# Substitutions in a minibinder against a DUF3806 protein

The target was a DUF3806 domain-containing protein from an Alphaproteobacteria bacterium.

Target sequence: MQALTKDDLARLETARMVVSDLVRAQLGDAAASSIDLAVLQTLLDRKVPAPDETYKLQCMGIVFGDLLCARTRFEWRIVDDEYGRDPTLVYSGKAFQFNVLTAISKRVENGEDIDLVDMADWALERAEAGAGAEVH

Starting binder: NSALEFEGKPPEEIIRELARRVVAEMQEVKRKHPGLSPDRLREVLINKVFRNLTKAGVPPVLYFDPVLKEAERLLAEQ

Co-folded model of the target and the binder:
């Protein structure tokens, strides 16, 4: 588990711009300047991005992770293991890890409905309980 | 080197070449880790696509999904 490099931070920033563009196209400039869980949920309910747009779905996961970091003790870290190198949320002072990139894309690609508030609540409950590493 | 390799090449050629590189890496992953679940294999595949785009210096917004789809197509032929 590592700190983000300059390249990792640039990856997150690119994802933020991609999502901002999606929000602007769907909901206008005001929503794009103040993205919250409800804005992300509205896009997902409209099937934006489409299930076959894996990159943009991963970008949605990054912005979801930003919202968790802004309001909780979640922090961005790098997990680099045999499955790859991902920006991942780690809960400060706990072992819990939450891969937000795959949390959204995997479910949407499988045709599953997503409730971001329920997902955030689940992640916080697991993190506060002191659960071990978690891949979601 | 990567810029010279793809300089002047049409997007479909870039997609095909990067997908072939991803497939070769996936074949090695399957050989080394034959018990990986389909979910884990897809996680690895997505990471390999992203890494190959980064090495090539091409924008993921344009190339990620086409490369992923072509790599999936080639893997299904095996």
């Amino acid at each position: 588990m590592q700190a983000l490099t300059k390249d990792d931070l640039a990856r997150l920033e690119t994802a933020r711009m991609v999502v901002s563009d999606l929000v602007r196209a769907q909901l206008g400039d005001a929503a794009a300047s103040s993205i919250d869980l409800a804005v992300l949920q509205t896009l997902l309910d409209r099937k934006v991005p489409a299930p076959d747009e894996t990159y943009k779905l991963q970008c949605m996961g990054i912005v979801f992770g930003d919202l968790l970091c802004a309001r909780t003790r979640f922090e961005w870290r790098i997990v680099d293991d045999e499955y790859g190198r991902d920006p991942t949320l780690v809960y400060s002072g706990k072992a819990f890890q939450f891969n937000v990139l795959t949390a959204i894309s995997k479910r949407v690609e499988n045709g599953e409905d997503i409730d971001l508030v329920d997902m955030a609540d689940w992640a916080l409950e697991r993190a506060e309980a002191g659960a071990g590493a978690e891949v979601h | 080197n990567s810029a010279l390799e793809f300089e002047g090449k049409p997007p479909e050629e870039i997609i095909r070449e990067l997908a072939r590189r991803v497939v070769a890496e996936m074949q090695e992953v399957k050989r080394k880790h034959p018990g990986l679940s389909p979910d884990r294999l897809r996680e690895v595949l997505i990471n390999k696509v992203f890494r190959n785009l980064t090495k090539a210096g091409v924008p993921p917004v344009l190339y990620f999904d086409p490369v992923l789809k072509e790599a999936e197509r080639l893997l299904a032929e095996q």

All structures and effects on binding were computational predictions, not measurements.

## Glycine in place of Asn47, alanine in place of Asp65

Binder Asn47 hydrogen-bonded to target Asp86 and the Arg85 backbone, and binder Asp65 to the backbone of target Thr54 and Tyr55. Judged against the starting design, this mutant's predicted hold was far looser. No reliable pose emerged, perhaps because neither new side chain could form hydrogen bonds.

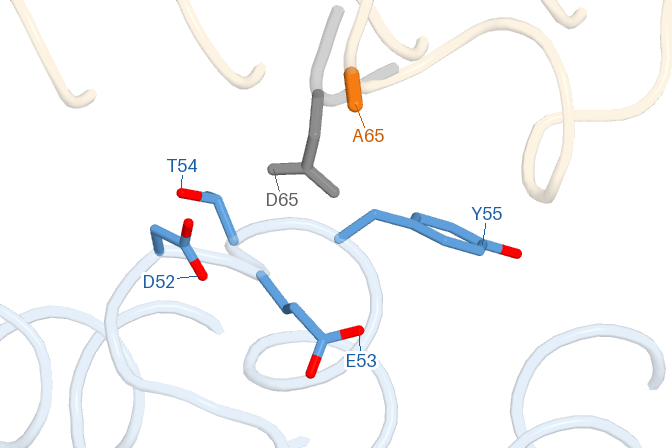
Alanine (orange) in place of Asp65 (gray), with target Thr54 and Tyr55 (blue). Here and below, any dashes link polar atoms that lie close in one sampled model; the description keeps to bonds found in a majority of the models.

## Asparagine in place of Glu43

Glu43, in the binder's second helix, lay near the likewise negative target Asp86. With asparagine introduced, predicted binding improved, and the substitution was kept. The neutral amide hydrogen-bonded to Asp86, probably relieving repulsion in this setting.

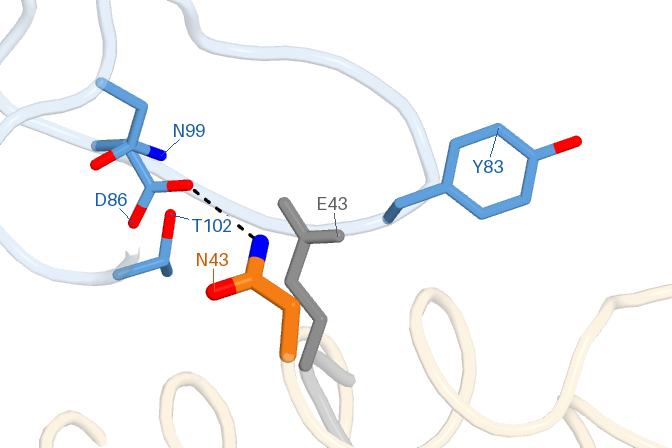
Asparagine in place of Glu43, with target Asp86.

## Valine in place of Leu36, arginine in place of Pro60

The binder's loop residue Leu36 touched target Tyr83, and its third-helix Pro60 touched target Tyr55. Relative to the best design so far, modelled binding deteriorated sharply. The complex could not be placed confidently, and neither substitution could be blamed alone.

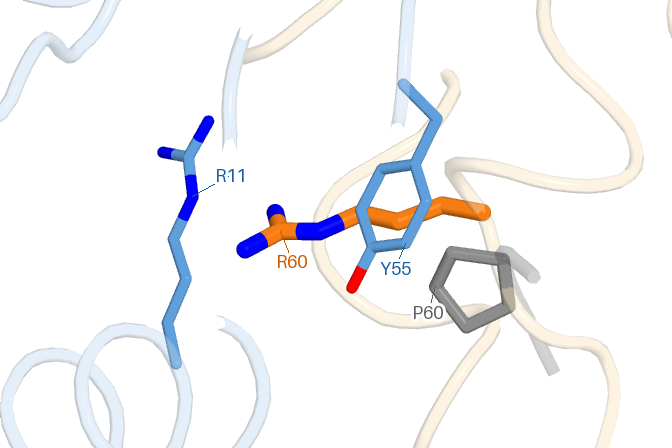
Arginine in place of Pro60, overlaid on the earlier pose, with target Arg11 and Tyr55.

## Tyrosine in place of Phe50, leucine in place of Val61

Phe50 rested against target Arg11, while Val61 only grazed target Tyr55 and Lys56. This mutant's predicted hold was firmer, and both substitutions were carried forward. Tyr50 retained the contact and the longer Leu61 reached target Tyr55, a plausible but unisolated source of the gain.

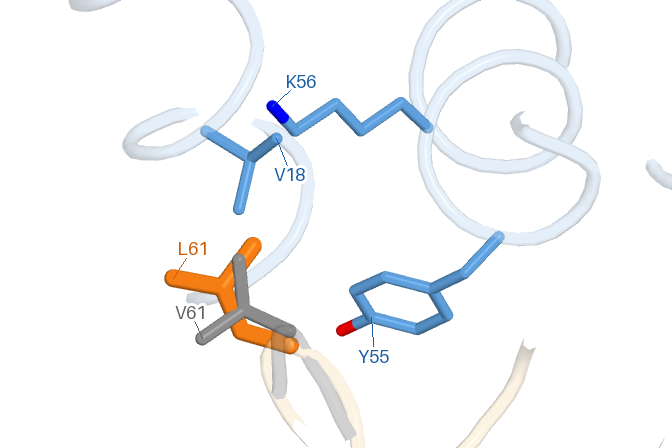
Leucine in place of Val61, with target Tyr55 and Lys56.

## Serine in place of Asn47

Besides its hydrogen bonds, Asn47 made contact with target Gly84. Introducing serine left computed binding essentially unchanged, and the mutant was set aside. Serine lost that contact but kept the bonds to target Arg85 and Asp86, which apparently sufficed.

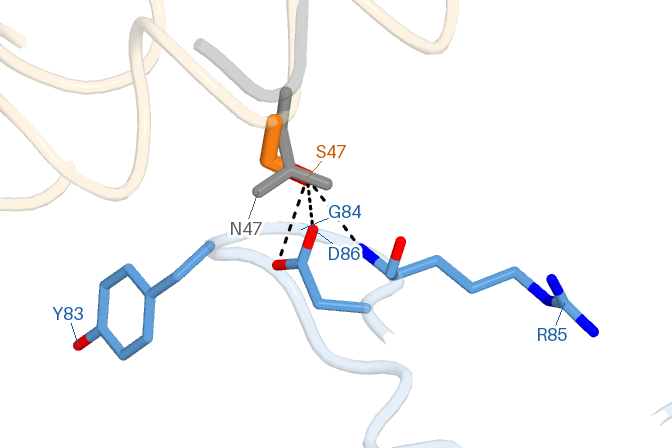
Serine in place of Asn47, with target Gly84, Arg85 and Asp86.

## Glycine, glutamate, threonine and serine in place of Leu4, Asp39, Ile46 and Asn47

Leu4 had no stable partner, Asp39 brushed target Lys106, Ile46 skimmed target Thr54, Gln58 and Thr102, and Asn47 bonded to target Arg85 and Asp86. Predicted binding improved, making this the best design so far.

Glu39 formed a salt bridge with target Lys106, Thr46 hydrogen-bonded to target Gln58, and Ser47 held target Asp86, while Gly4 stayed unengaged. The new polar pairings may have helped, as may contacts gained by binder Val29 and His33 with target Tyr83 and Glu82.

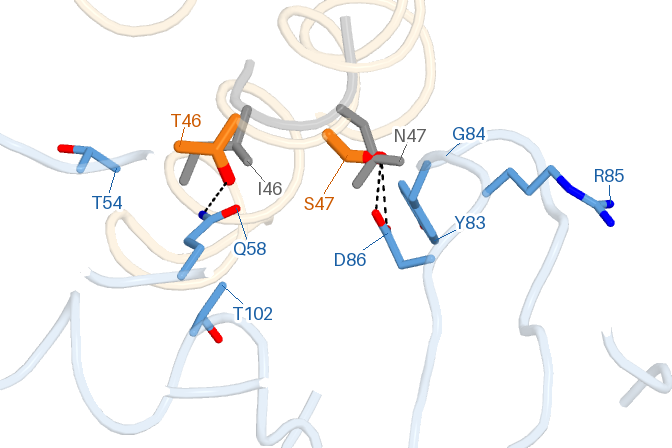
Serine and threonine in place of Asn47 and Ile46, with target Gln58 and Asp86.

## Histidine in place of Arg51, glycine in place of Pro60

Arg51 lay against the like-charged target Arg85, and Pro60 against target Tyr55. The mutant's modelled hold was neither firmer nor looser. His51 bonded to the target Arg85 backbone, but Gly60 scarcely reached target Tyr55, so gain and loss may have cancelled. Neither was kept.

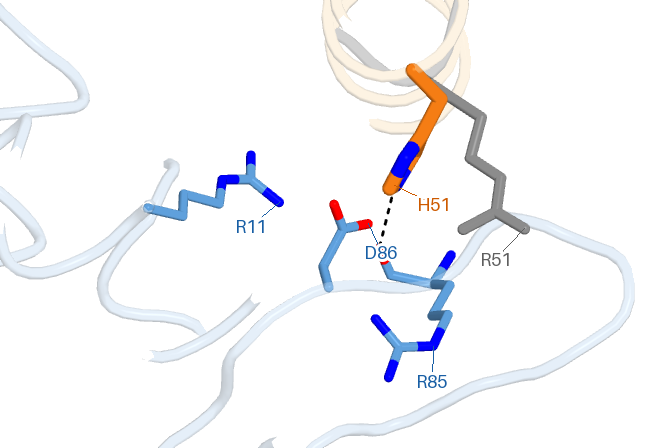
Histidine in place of Arg51, with target Arg85.

## Isoleucine in place of Val44, arginine in place of Ser47

Val44 touched target Tyr83, and Ser47 bonded to target Asp86. The pair left predicted binding much the same and was not adopted. Ile44 preserved the packing and Arg47 bridged to target Asp81 and Asp86, possibly offset by packing lost at binder His33 and Asn43.

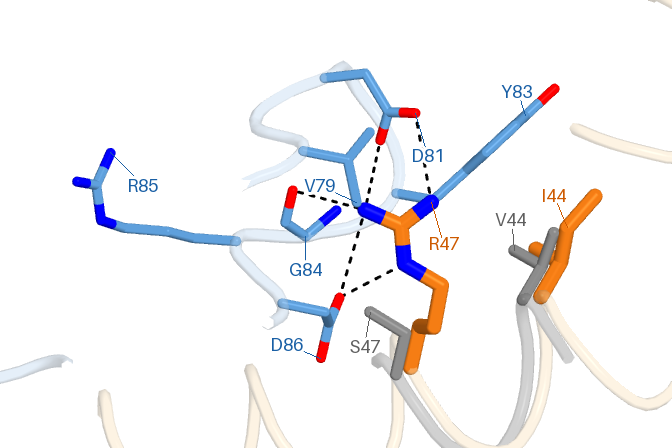
Arginine and isoleucine in place of Ser47 and Val44, with target Asp81, Tyr83 and Asp86.

## Glutamate in place of Asn43, arginine in place of Ser47

Asn43 now rested on target Thr102, while Ser47 engaged target Asp86. Computed binding persisted unchanged, and neither substitution was retained. Glu43 also touched target Thr102. Arg47 again paired with both target aspartates, perhaps making a nearby acid tolerable.

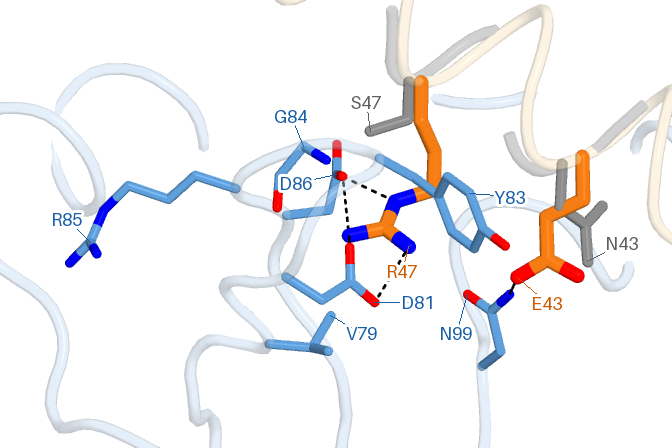
Arginine and glutamate in place of Ser47 and Asn43, with target Asp81 and Asp86.

## Threonine in place of Val44, glutamine in place of Lys48

Val44 met target Tyr83, and Lys48 bonded to the target Glu82 backbone. Judged against the best design so far, which stood, the predicted hold was similar. Gln48 lost its partner, but Thr44, shaped like valine, kept the packing and added a possibly compensating bond to the target Tyr83 backbone.

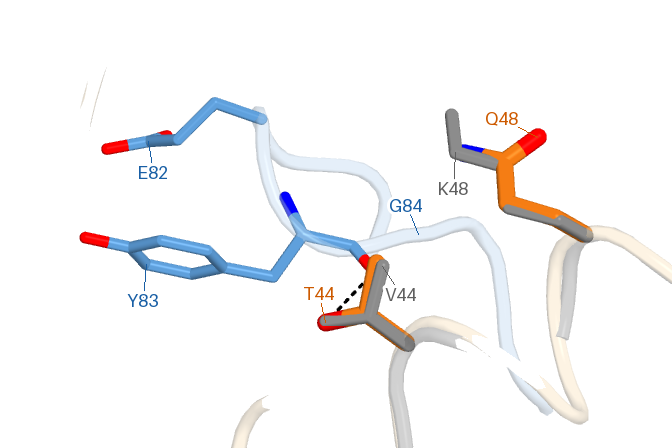
Threonine and glutamine in place of Val44 and Lys48, with target Glu82 and Tyr83.

## Tyrosine in place of Ser47, aspartate in place of Tyr50

Ser47 bonded to target Asp86, and Tyr50 leaned on target Arg11. Together, the substitutions greatly weakened predicted binding. Tyr47 touched target Gly84 and Arg85 without the hydrogen bond, and Asp50 formed a salt bridge with target Arg11. That pairing apparently could not make up for the lost bond or aromatic packing.

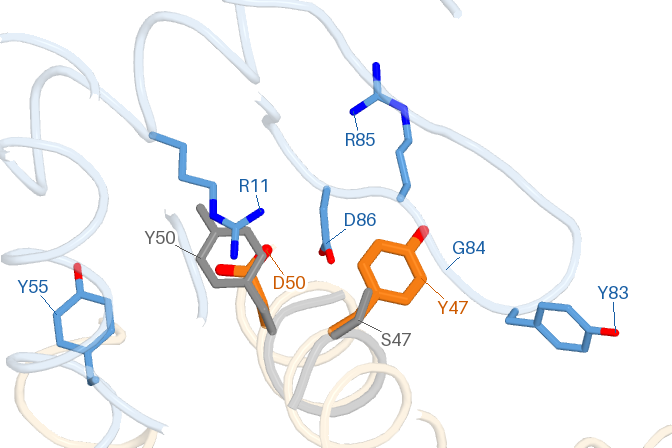
Tyrosine and aspartate in place of Ser47 and Tyr50, with target Arg11 and Arg85.

## Serine in place of Glu39

Glu39 formed a salt bridge with target Lys106. With serine, modelled binding stayed level, so glutamate remained. Ser39 and binder Asn43 both hydrogen-bonded to the lysine, suggesting that neutral polar partners could serve.

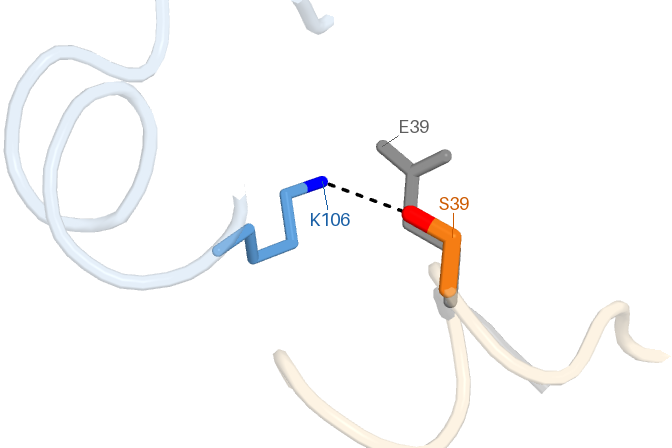
Serine in place of Glu39, with target Lys106.

## Threonines in place of Arg40 and Arg42, asparagine in place of Leu61, lysine in place of Phe64

Arg40 had no lasting contact, Arg42 engaged target Thr54 and Glu109, and Leu61 and Phe64 covered target Tyr55. This mutant's predicted hold was far looser. No dependable pose was found; making the third helix's hydrophobic face polar was one possible cause.

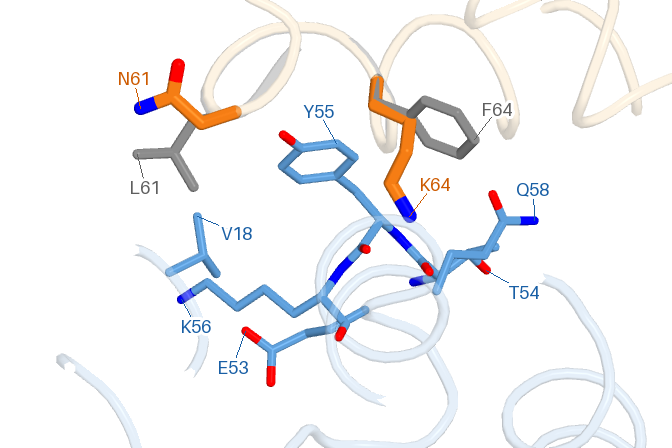
Lysine and asparagine in place of Phe64 and Leu61, overlaid on the earlier pose, with target Thr54 and Tyr55.

## Phenylalanine in place of Asn43, leucine in place of Tyr50

Asn43 contacted target Thr102, and Tyr50 contacted target Arg11. When both were replaced, computed binding weakened. Phe43 lay against target Asp86, Asn99 and Thr102, and Leu50 still met target Arg11. Either a nonpolar ring amid polar groups or the lost tyrosine could have been responsible.

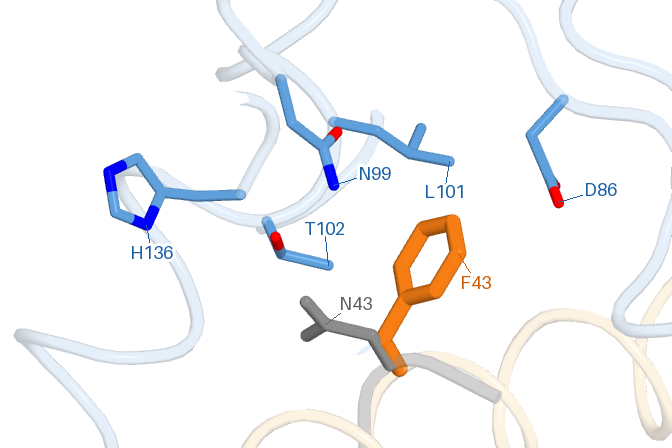
Phenylalanine in place of Asn43, with target Asp86, Asn99 and Thr102.

## Glutamate, lysine, leucine and glutamate in place of His33, Glu39, Arg40 and Arg42

His33 bonded to target Glu82 and Tyr83, Glu39 and Arg42 paired with target Lys106 and Glu109, and Arg40 was unengaged. Predicted binding deteriorated. Glu33 and Glu42 faced target Glu82 and Glu109, suggesting repulsion, while Lys39 and Leu40 hardly reached the target.

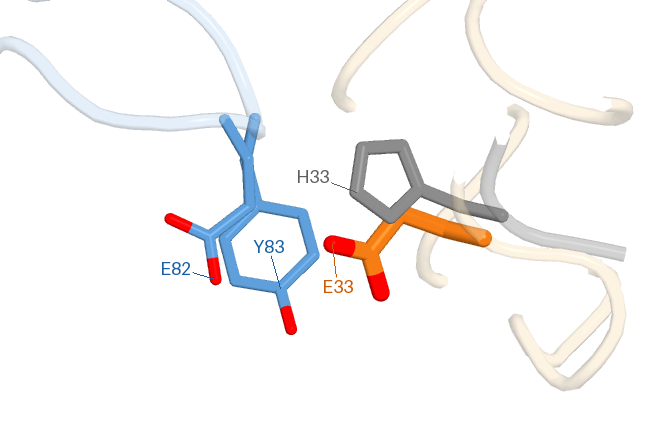
Glutamate in place of His33, with target Glu82 and Tyr83.

## Isoleucine, arginine, glutamate and alanine in place of Val44, Ser47, Lys55 and Glu77

Val44 and Ser47 met target Tyr83 and Asp86; binder Lys55 and Glu77 lacked steady partners. The mutant's expected hold was no firmer or looser, and it was dropped. Ile44 and Arg47 repeated their earlier contacts, and the other two remained unengaged, probably contributing little.

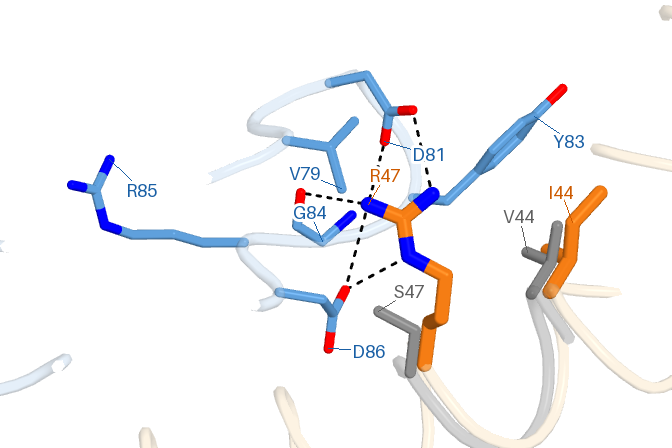
Arginine and isoleucine in place of Ser47 and Val44, with target Asp81, Tyr83 and Asp86.

## Aspartate in place of Phe64

Phe64 lay across target Thr54 and Tyr55. Introducing aspartate severely weakened predicted binding. The binder shifted, with Asp64 touching target Tyr55 and bridging to Lys56, while the salt bridge of binder Glu39 and the hydrogen bond of Ser47 disappeared. The ring had probably helped seat the whole interface.

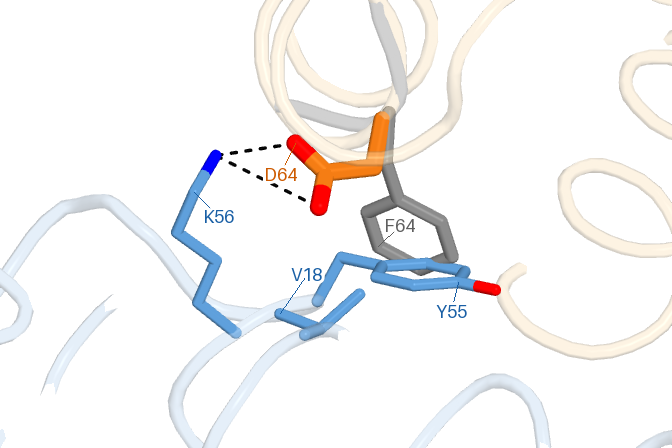
Aspartate in place of Phe64, with the old binder overlaid on the new pose, beside target Tyr55 and Lys56.

## Isoleucine in place of Phe64

Here the ring against target Thr54 and Tyr55 gave way to a branched aliphatic group. Modelled binding deteriorated steeply. No convincing pose remained, suggesting that hydrophobicity without the ring's size or flatness was insufficient.

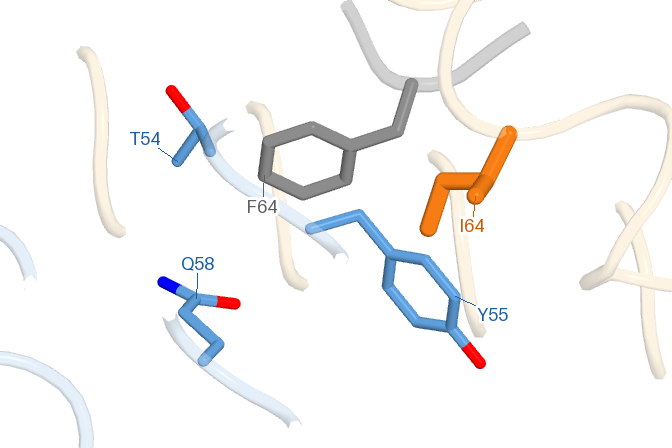
Isoleucine in place of Phe64, with target Thr54 and Tyr55.

## Lysine in place of Arg42

Arg42 hydrogen-bonded to target Thr54 and formed a salt bridge with Glu109. The lysine mutant's predicted hold was about equal, so arginine stayed. Lysine kept only the salt bridge, implying that the hydrogen bond was dispensable.

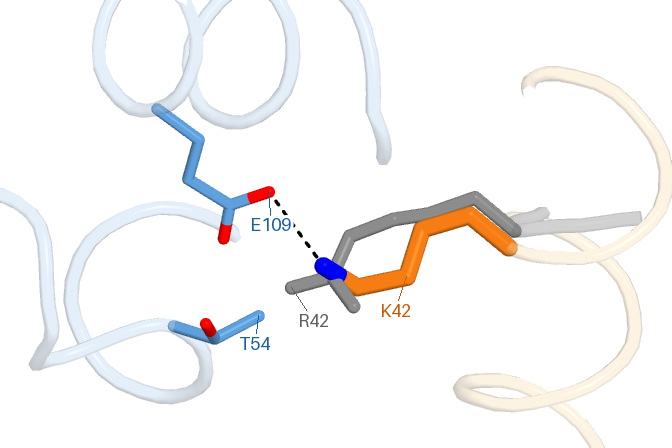
Lysine in place of Arg42, with target Thr54 and Glu109.

## The final design and what the predictions favored

Best design overall: NSAGEFEGKPPEEIIRELARRVVAEMQEVKRKHPGLSPERLRNVLTSKVYRNLTKAGVPPLLYFDPVLKEAERLLAEQ

It carried Gly4, Glu39, Asn43, Thr46, Ser47, Tyr50 and Leu61, and was predicted to bind far better than the starting design, through a confidently modelled interface.

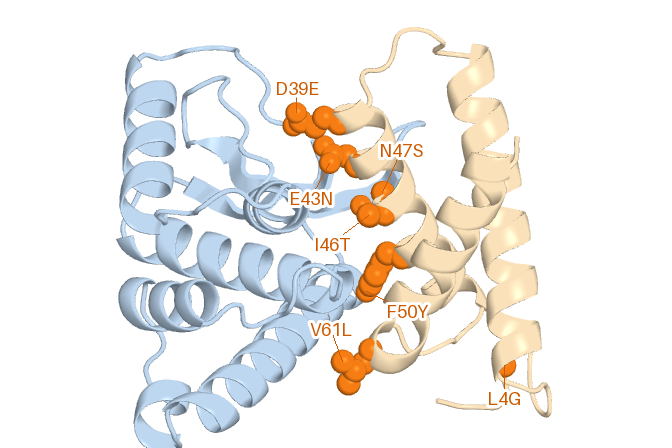
The final complex, with the target pale blue, the binder pale orange and substituted side chains as orange spheres.

The predictions most clearly favored phenylalanine at binder position 64, where both aspartate and isoleucine were very costly. With binder Pro60, Leu61 and Leu68 it covered target Thr54 and Tyr55, whose backbone bonded to binder Asp65. A second nonpolar group, binder Val29, Leu36 and Val44, met target Tyr83.

Along the binder's second helix, the predictions favored complementary polar groups: glutamate or serine at 39 for target Lys106, a positive charge at 42 for target Glu109, and asparagine at 43. Serine, asparagine or arginine at 47 suited target Asp86. Binder Thr46, Tyr50 and Leu61 belonged to improved designs, although none was tested alone.

The predictions disfavored losing the ring at 64 and leaving uncompensated acids beside target acids. Combinations that put a ring at 43 or 47 while removing the one at 50 also fared poorly, and extra salt bridges did not by themselves ensure stronger predicted binding.